Mutating a minibinder against a DUF5714 domain-containing protein

The target is a DUF5714 domain-containing protein: MTPSSGCLICGADLEYLDQPEEMECQYCKRVCKSSTRCVNGHYVCDRCHRLDTEDLIEVICLQSTEDNPFTLIELIFSSPRVMMHGPEHHFLVPAVLVAAFCNHTQQPGKKELGIRNARHRAGLVKGGSCGLLGDCGAAVGTGIFISIVTGATPLSREEWRMANLMTARALEKIALHGGPRCCKRNTFLALQEAIRFVSTEMGIHLPEPREVFCRFSDQNRECLKDRCPFYQEV

The starting binder is: MTEEEKLLKESIKYAKKALKKYRKPNPGKYIREIQFTESEDTGKMINIIGYNKNGEYVTEDMPLKEFLPYLKELLAQ

Co-folded model of the target and the binder:
């Protein structure tokens, strides 16, 4: 796999300024003084370049006011710390959904605890669960999201039903596209199903793009290509 | 121009040379980005971002004062 070059956000070349300027980090939103940015003005601070994957996911979701889960996921996917496949996808699904939901419903005070709960619960879903247990972590992540925002427990009635139904709908959609697994495809399918679910079952209409295009096909030896709904030939 | 401004300008010139030399993986180091930053706590710092010989995403930090000697040595061999 050939490493990508240029700006993490847009791939453009870097520019160097004669004097440092205040710049906002695309990931953590902290303002830093820097002489370096891409020619389109993007800056990612030194701390965000060093963060491990789950800390980075958390920082991006906590600091953003975005209510579109796909905008958040594209920002997360811009980091080289997010692998093509891996258990971090079990966390990033509920993380972007909790963040977008809390931002959209104007509940920023619930966002931090919700994302930390999502991190803990996603950690219970081991790597390889999609094939070994028939229980894709991206799909379970949608159920985790619903459980968190509704307050579901094993003793709940309606909230328990909703969380399990969310997982079931995401699992079905993912399964019907077939294997081998692709954590990117499964993430996109899971997000689409979760957005549809909260719209139909809760009357909450999160924004989403008209089309979702995957840019990771050349990094995936098992890519379904034209059989994947997100595949785009470049 | 102050001594620090001269150091910054010369350091940027060498950073561009290093980015060209190590832009492609071969052998042992690939540099994706060199950032010139500063803060009240650390002063003027350089962050070198890239990939090691195993393809792992890595960063290195050093003060601006240490960067130019480091980079001249790197570019020499």
């Amino acid at each position: 796999m050939t490493p990508s070059s240029g700006c993490l956000i847009c791939g453009a070349d870097l520019e160097y300024l004669d004097q440092p300027e205040e710049m906002e980090c695309q990931y953590c939103k902290r303002v830093c003084k820097s002489s370096t940015r891409c020619v389109n003005g993007h800056y990612v601070c030194d701390r965000c370049h060093r963060l491990d994957t789950e800390d980075l996911i958390e920082v991006i979701c906590l600091q953003s006011t975005e209510d579109n889960p796909f905008t958040l996921i594209e920002l997360i996917f811009s980091s080289p710390r997010v692998m093509m496949h891996g258990p971090e996808h079990h966390f990033l699904v509920p993380a972007v959904l909790v963040a977008a939901f809390c931002n959209h419903t104007q509940q920023p005070g619930k966002k931090e605890l919700g994302i930390r709960n999502a991190r803990h619960r996603a950690g219970l879903v081991k790597g390889g669960s999609c094939g070994l247990l028939g229980d894709c972590g991206a799909a379970v992540g949608t159920g985790i999201f619903i459980s968190i925002v509704t307050g579901a427990t094993p003793l709940s009635r309606e909230e328990w039903r909703m969380a399990n139904l969310m997982t079931a709908r995401a699992l079905e959609k993912i399964a019907l596209h077939g294997g081998p697994r692709c954590c990117k495809r499964n993430t996109f399918l899971a997000l689409q199903e979760a957005i549809r679910f909260v719209s139909t079952e809760m009357g909450i209409h999160l924004p989403e793009p008209r089309e979702v295009f995957c840019r990771f096909s050349d990094q995936n030896r098992e890519c379904l290509k034209d059989r994947c709904p997100f595949y785009q030939e470049v | 121009m102050t001594e620090e401004e001269k150091l910054l300008k010369e350091s940027i010139k060498y950073a561009k040379k290093a980015l060209k030399k190590y832009r492609k993986p071969n052998p042992g180091k690939y540099i994706r980005e060199i950032q010139f930053t500063e803060s009240e706590d650390t002063g003027k710092m350089i962050n070198i971002i890239g990939y090691n010989k195993n393809g792992e995403y890595v960063t290195e930090d050093m003060p601006l004062k240490e960067f130019l000697p480091y980079l001249k040595e790197l570019l020499a061999q």

All structures here, and all verdicts on whether a mutation helps, hurts or leaves binding alone, are computed rather than measured.

What does R32L do in the binder's first strand? The predicted effect is strongly negative. The arginine rests against target S5 and L8 and hydrogen-bonds to the backbone of G6, whereas the mutant cannot be placed reliably on the target. Leucine is shorter and has no side-chain hydrogen-bond donor, so this target loop probably needs a long, polar partner.

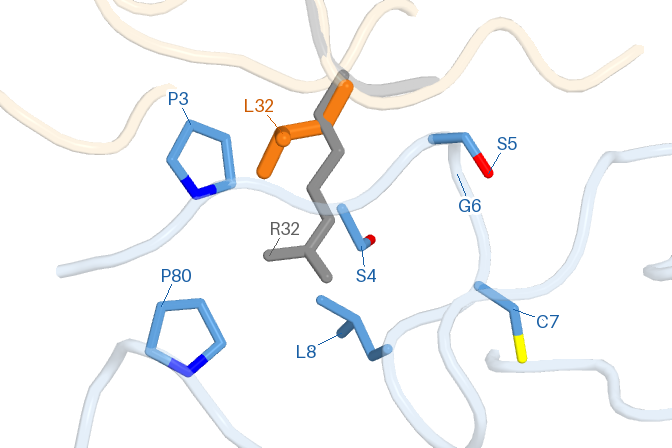
R32L beside target S5, G6 and L8, with the old side chain gray, the new one orange and target residues blue. In every panel, a dashed line is a polar contact in that particular model; some don't hold up in repeat predictions, and the text doesn't count them.

What if R32L is paired with D61E, in the third strand? The pair scores far below the starting design. Binder D61 forms a salt bridge with target R50 while lying near the like-charged D46. Glutamate keeps the charge and adds reach, but no dependable complex emerges. Since R32L does as much alone, this step says little about D61E.

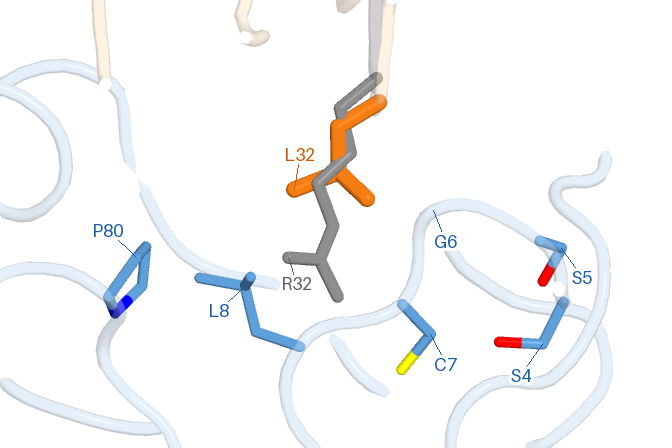
R32L near target S5, G6 and L8.

How do E33I and E38Y fare together in the first strand? They come out far behind in the prediction. Binder E33 lies against target L14, while E38 touches P20 and holds K33 through both a backbone hydrogen bond and a salt bridge. The mutations remove two negative charges and bring in a bulky ring, but with the mutant's placement uncertain, neither can be singled out.

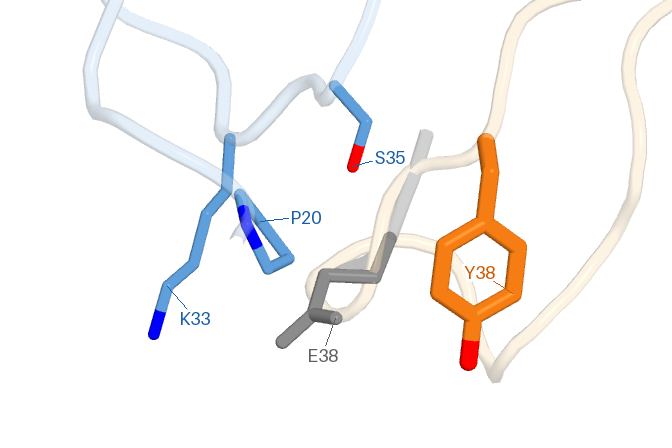
E38Y, overlaid on the earlier design's pose, with target P20, K33 and S35.

Can the charges stay while the side chains change, as in R32K with E33D? This variant ranks much lower, and its position on the target is unresolved. Lysine lacks arginine's flat, multi-donor tip for meeting the backbone of target G6, and aspartate has less length to lay against target L14. Either could matter, but preserving charge is evidently not enough.

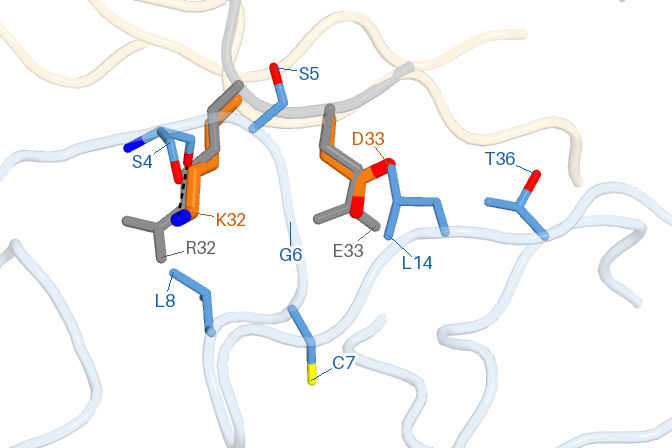
R32K and E33D with target S5, G6, L8 and L14.

What about I34L, further along that strand? It scores below the starting design. The backbone at binder position 34 hydrogen-bonds to target Y16 with either side chain, but neighboring Q35 loses its packing against target T36. Isoleucine's particular shape may help seat the strand.

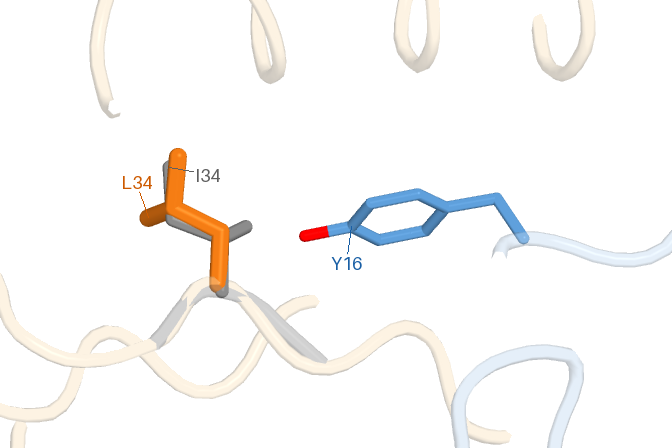
I34L next to target Y16.

How does the binder respond to Y30F with I34K? The predicted effect is negative and large, leaving no trustworthy arrangement of the two proteins. Binder Y30, in a loop, touches target P3 and hydrogen-bonds to the backbone of S4 through a hydroxyl that phenylalanine lacks. I34K puts a charge into the hydrophobic strand position whose backbone meets target Y16. Both are plausible costs, and this step cannot separate them.

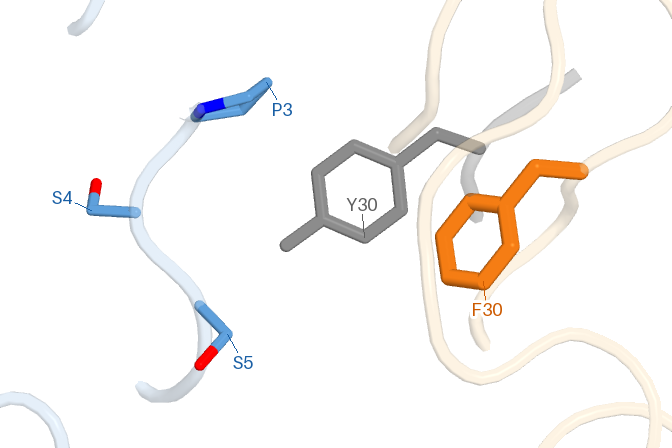
Y30F, superimposed on the earlier design's pose, with target P3, S4 and S5.

What happens when F36L accompanies E38Y? The combination ranks far lower, again without a convincing complex. In the first strand, binder F36 packs against target Y16 while its backbone hydrogen-bonds with S34, S35 and T36. Leucine offers Y16 less surface, and tyrosine at 38 cannot form the salt bridge to target K33. E38Y is never tried alone, so its share remains unknown.

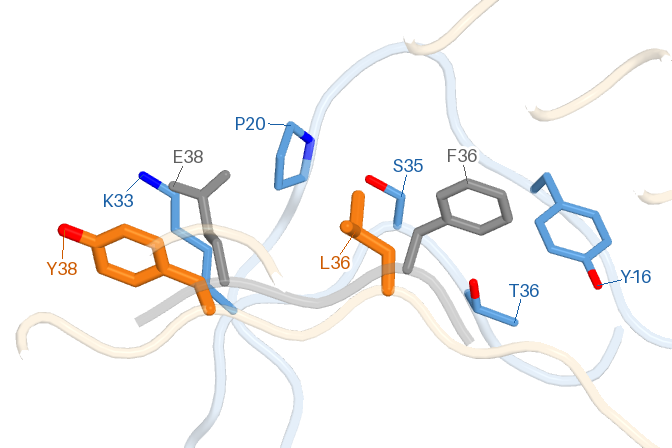
F36L and E38Y, laid onto the earlier design's pose, with target Y16, P20, K33, S35 and T36.

Does P69A, in the binder's second helix, make a difference? It comes out behind in the prediction. Neither proline nor alanine has a lasting contact with the target here, so the contacts do not explain the result.

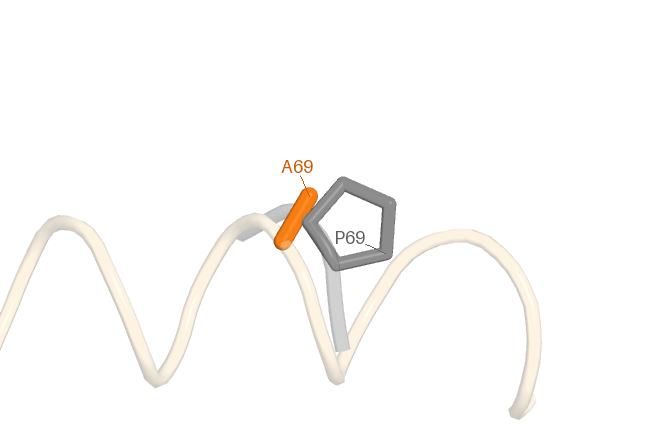
P69A, with no target residue close enough to draw.

What does Y57W bring to the third strand? The mutant scores below the starting design. Tyrosine hydrogen-bonds to target H49 and lies against P80 and R81. Tryptophan keeps that packing and reaches target L8, but gives up the hydrogen bond. Elsewhere the binder gains backbone hydrogen bonds to target S5 and G6, while its N47, Y51 and T59 lose contact with target D46, P3 and H49, respectively. The larger ring may shift the sheet into a poorer fit.

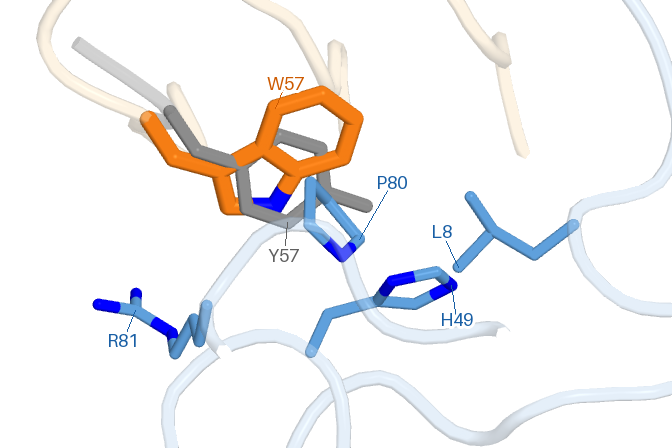
Y57W among target L8, H49, P80 and R81.

And L8F, in the binder's first helix? The predicted effect is positive. Leucine only grazes target D18 and S35, whereas phenylalanine packs against both. The broad ring probably fills space that leucine leaves open, adding contact without adding charge near D18. L8F is kept, and this variant becomes the working design.

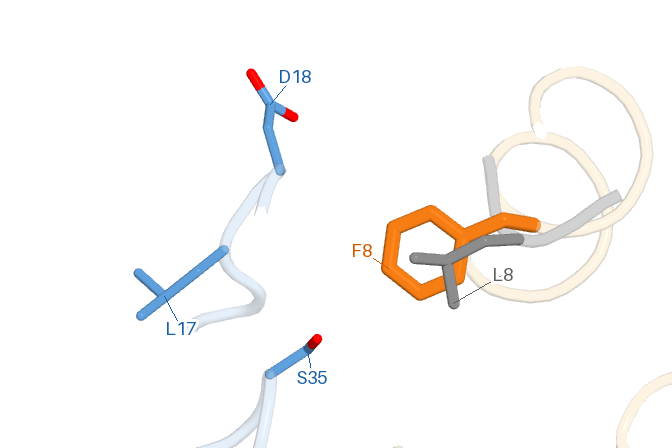
Binder mutation L8F with target L17, D18 and S35.

Where does D61Y land on this new background? It ranks lower than the working design. Tyrosine removes the like-charge pairing with target D46, instead packing against that residue and hydrogen-bonding to it. Binder P25 and Y30 also pick up contacts with target T2 and S5. The salt bridge to target R50 is gone, however, and it seems to be worth more than these gains.

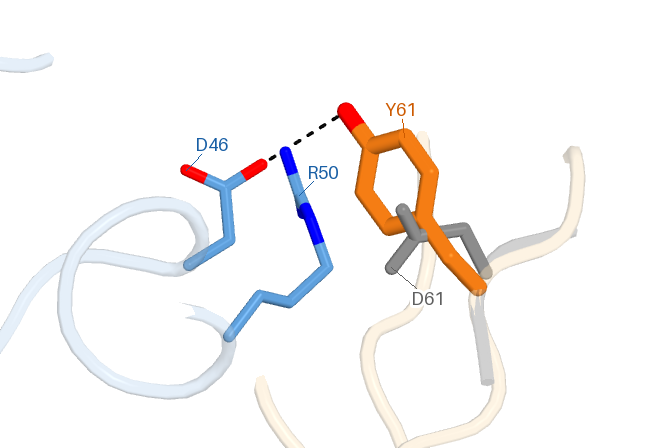
D61Y with target D46 and R50.

What comes of combining I34V and Y57L? The pair falls far behind the working design in the prediction. Valine keeps the backbone hydrogen bond to target Y16, and leucine keeps the contacts with target P80 and R81, but the hydrogen bond to H49 disappears. Binder N47 and T59 lose their packing on target D46 and H49, while R32 and E33 gain bonds to the backbone of target C7 and L8. The losses resemble those of Y57W, hinting that tyrosine's hydroxyl matters, though I34V may also contribute.

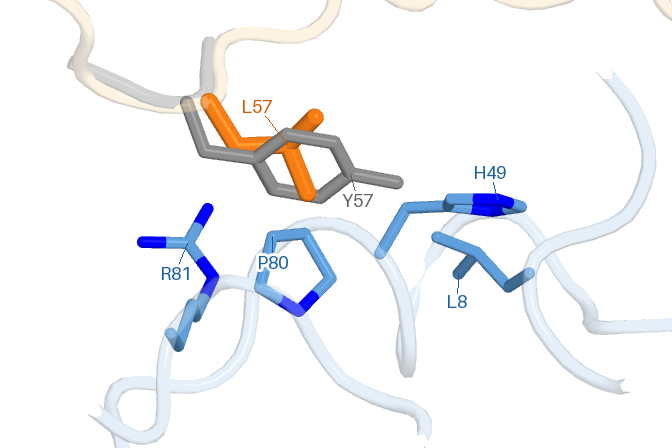
Y57L with target L8, H49, P80 and R81.

How about L19I in the first helix together with E33M in the first strand? This variant scores above the working design. Binder L19 only brushes target L14 and Y16, and isoleucine brushes just Y16. At position 33, glutamate packs against target L14 alone, while methionine also reaches L8 and H49. Binder R32 gains a hydrogen bond to the backbone of target C7 as well. A flexible, uncharged side chain plausibly suits these leucines better than a carboxylate, but neither mutation is tested alone. Both join L8F in the working design.

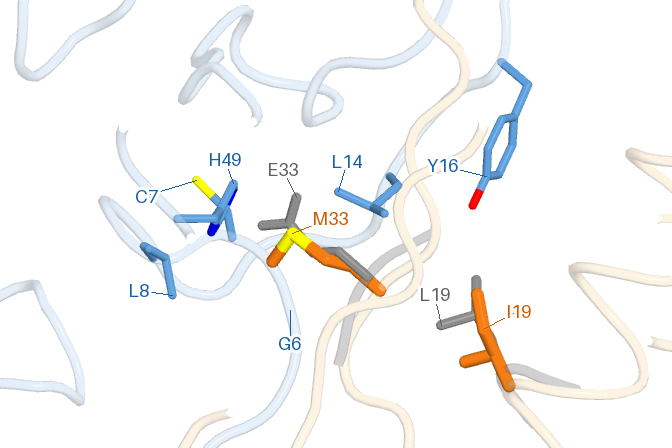
E33M and L19I with target L8, L14, Y16 and H49.

What does shortening a binder loop residue with E40D do? The prediction is essentially unchanged. Neither acidic side chain keeps a steady contact with the target. Binder N47, in the second strand, loses its packing on target D46, apparently at little cost. The working design retains E40.

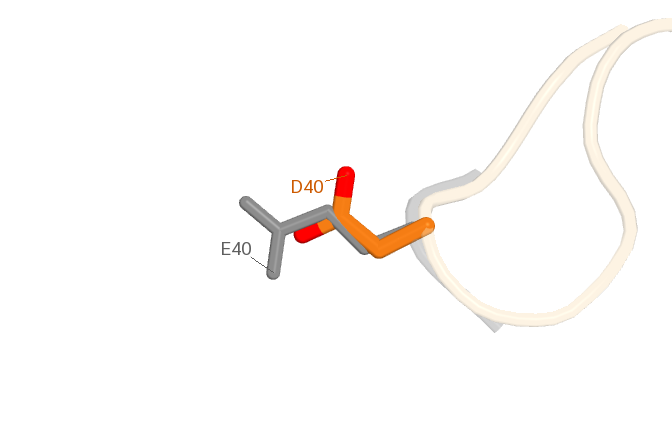
E40D, with no target residue near enough to show.

What is the effect of G50V, in another binder loop? It comes out behind the working design in the prediction. Glycine makes no regular target contact, and valine only skims target H49. Binder R32, Q35 and T37 gain contacts with target G6, Y43 and K33, but Y30 and R32 lose hydrogen bonds to the backbone of target S4 and S5, and E38 leaves target P20. Valine allows fewer backbone shapes than glycine, so it may strain the loop and displace its neighbors.

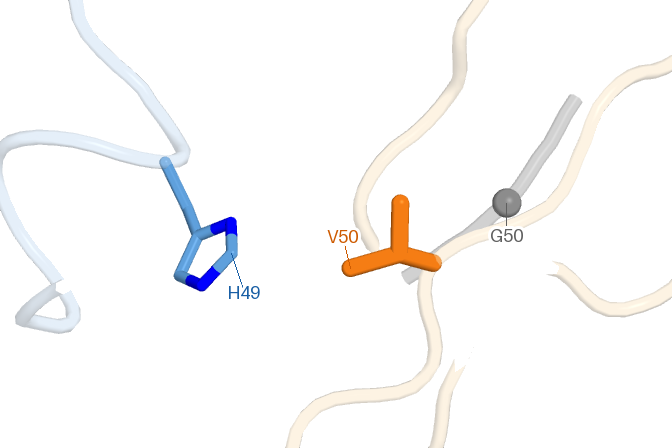
G50V near target H49.

The best design overall carries L8F, L19I and E33M. It ranks far higher than the start, and its interface is predicted with confidence. Its sequence is: MTEEEKLFKESIKYAKKAIKKYRKPNPGKYIRMIQFTESEDTGKMINIIGYNKNGEYVTEDMPLKEFLPYLKELLAQ

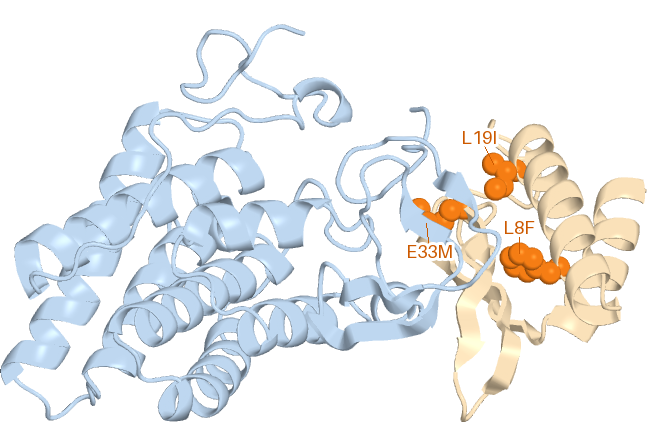
The whole final complex, with the target pale blue, the binder pale orange and side chains that differ from the start as orange spheres.

The predictions favor a binder whose first strand carries the interface, with the backbone at positions 34, 36 and 38 hydrogen-bonding to target Y16 and the stretch from K33 to T36. They favor arginine at 32 for the backbone of target S5 to C7, and isoleucine over leucine at 34. Binder F36, I12 and K16 cover target Y16, and an aromatic ring at binder position 8 meets target D18 and S35. Methionine at 33 appears to suit target L8, L14 and H49, though its benefit is seen only alongside I19.

On the third strand, the predictions favor tyrosine at 57, which both bonds to target H49 and packs on P80 and R81, and aspartate at 61 opposite target R50. Binder Y30, F36 and E38 are sensible to keep, although they are changed only in pairs. The changes to avoid are those that remove polar anchors such as R32, Y57 and D61, even in exchange for new contacts, along with G50V and P69A, which rank lower despite having little or no contact with the target.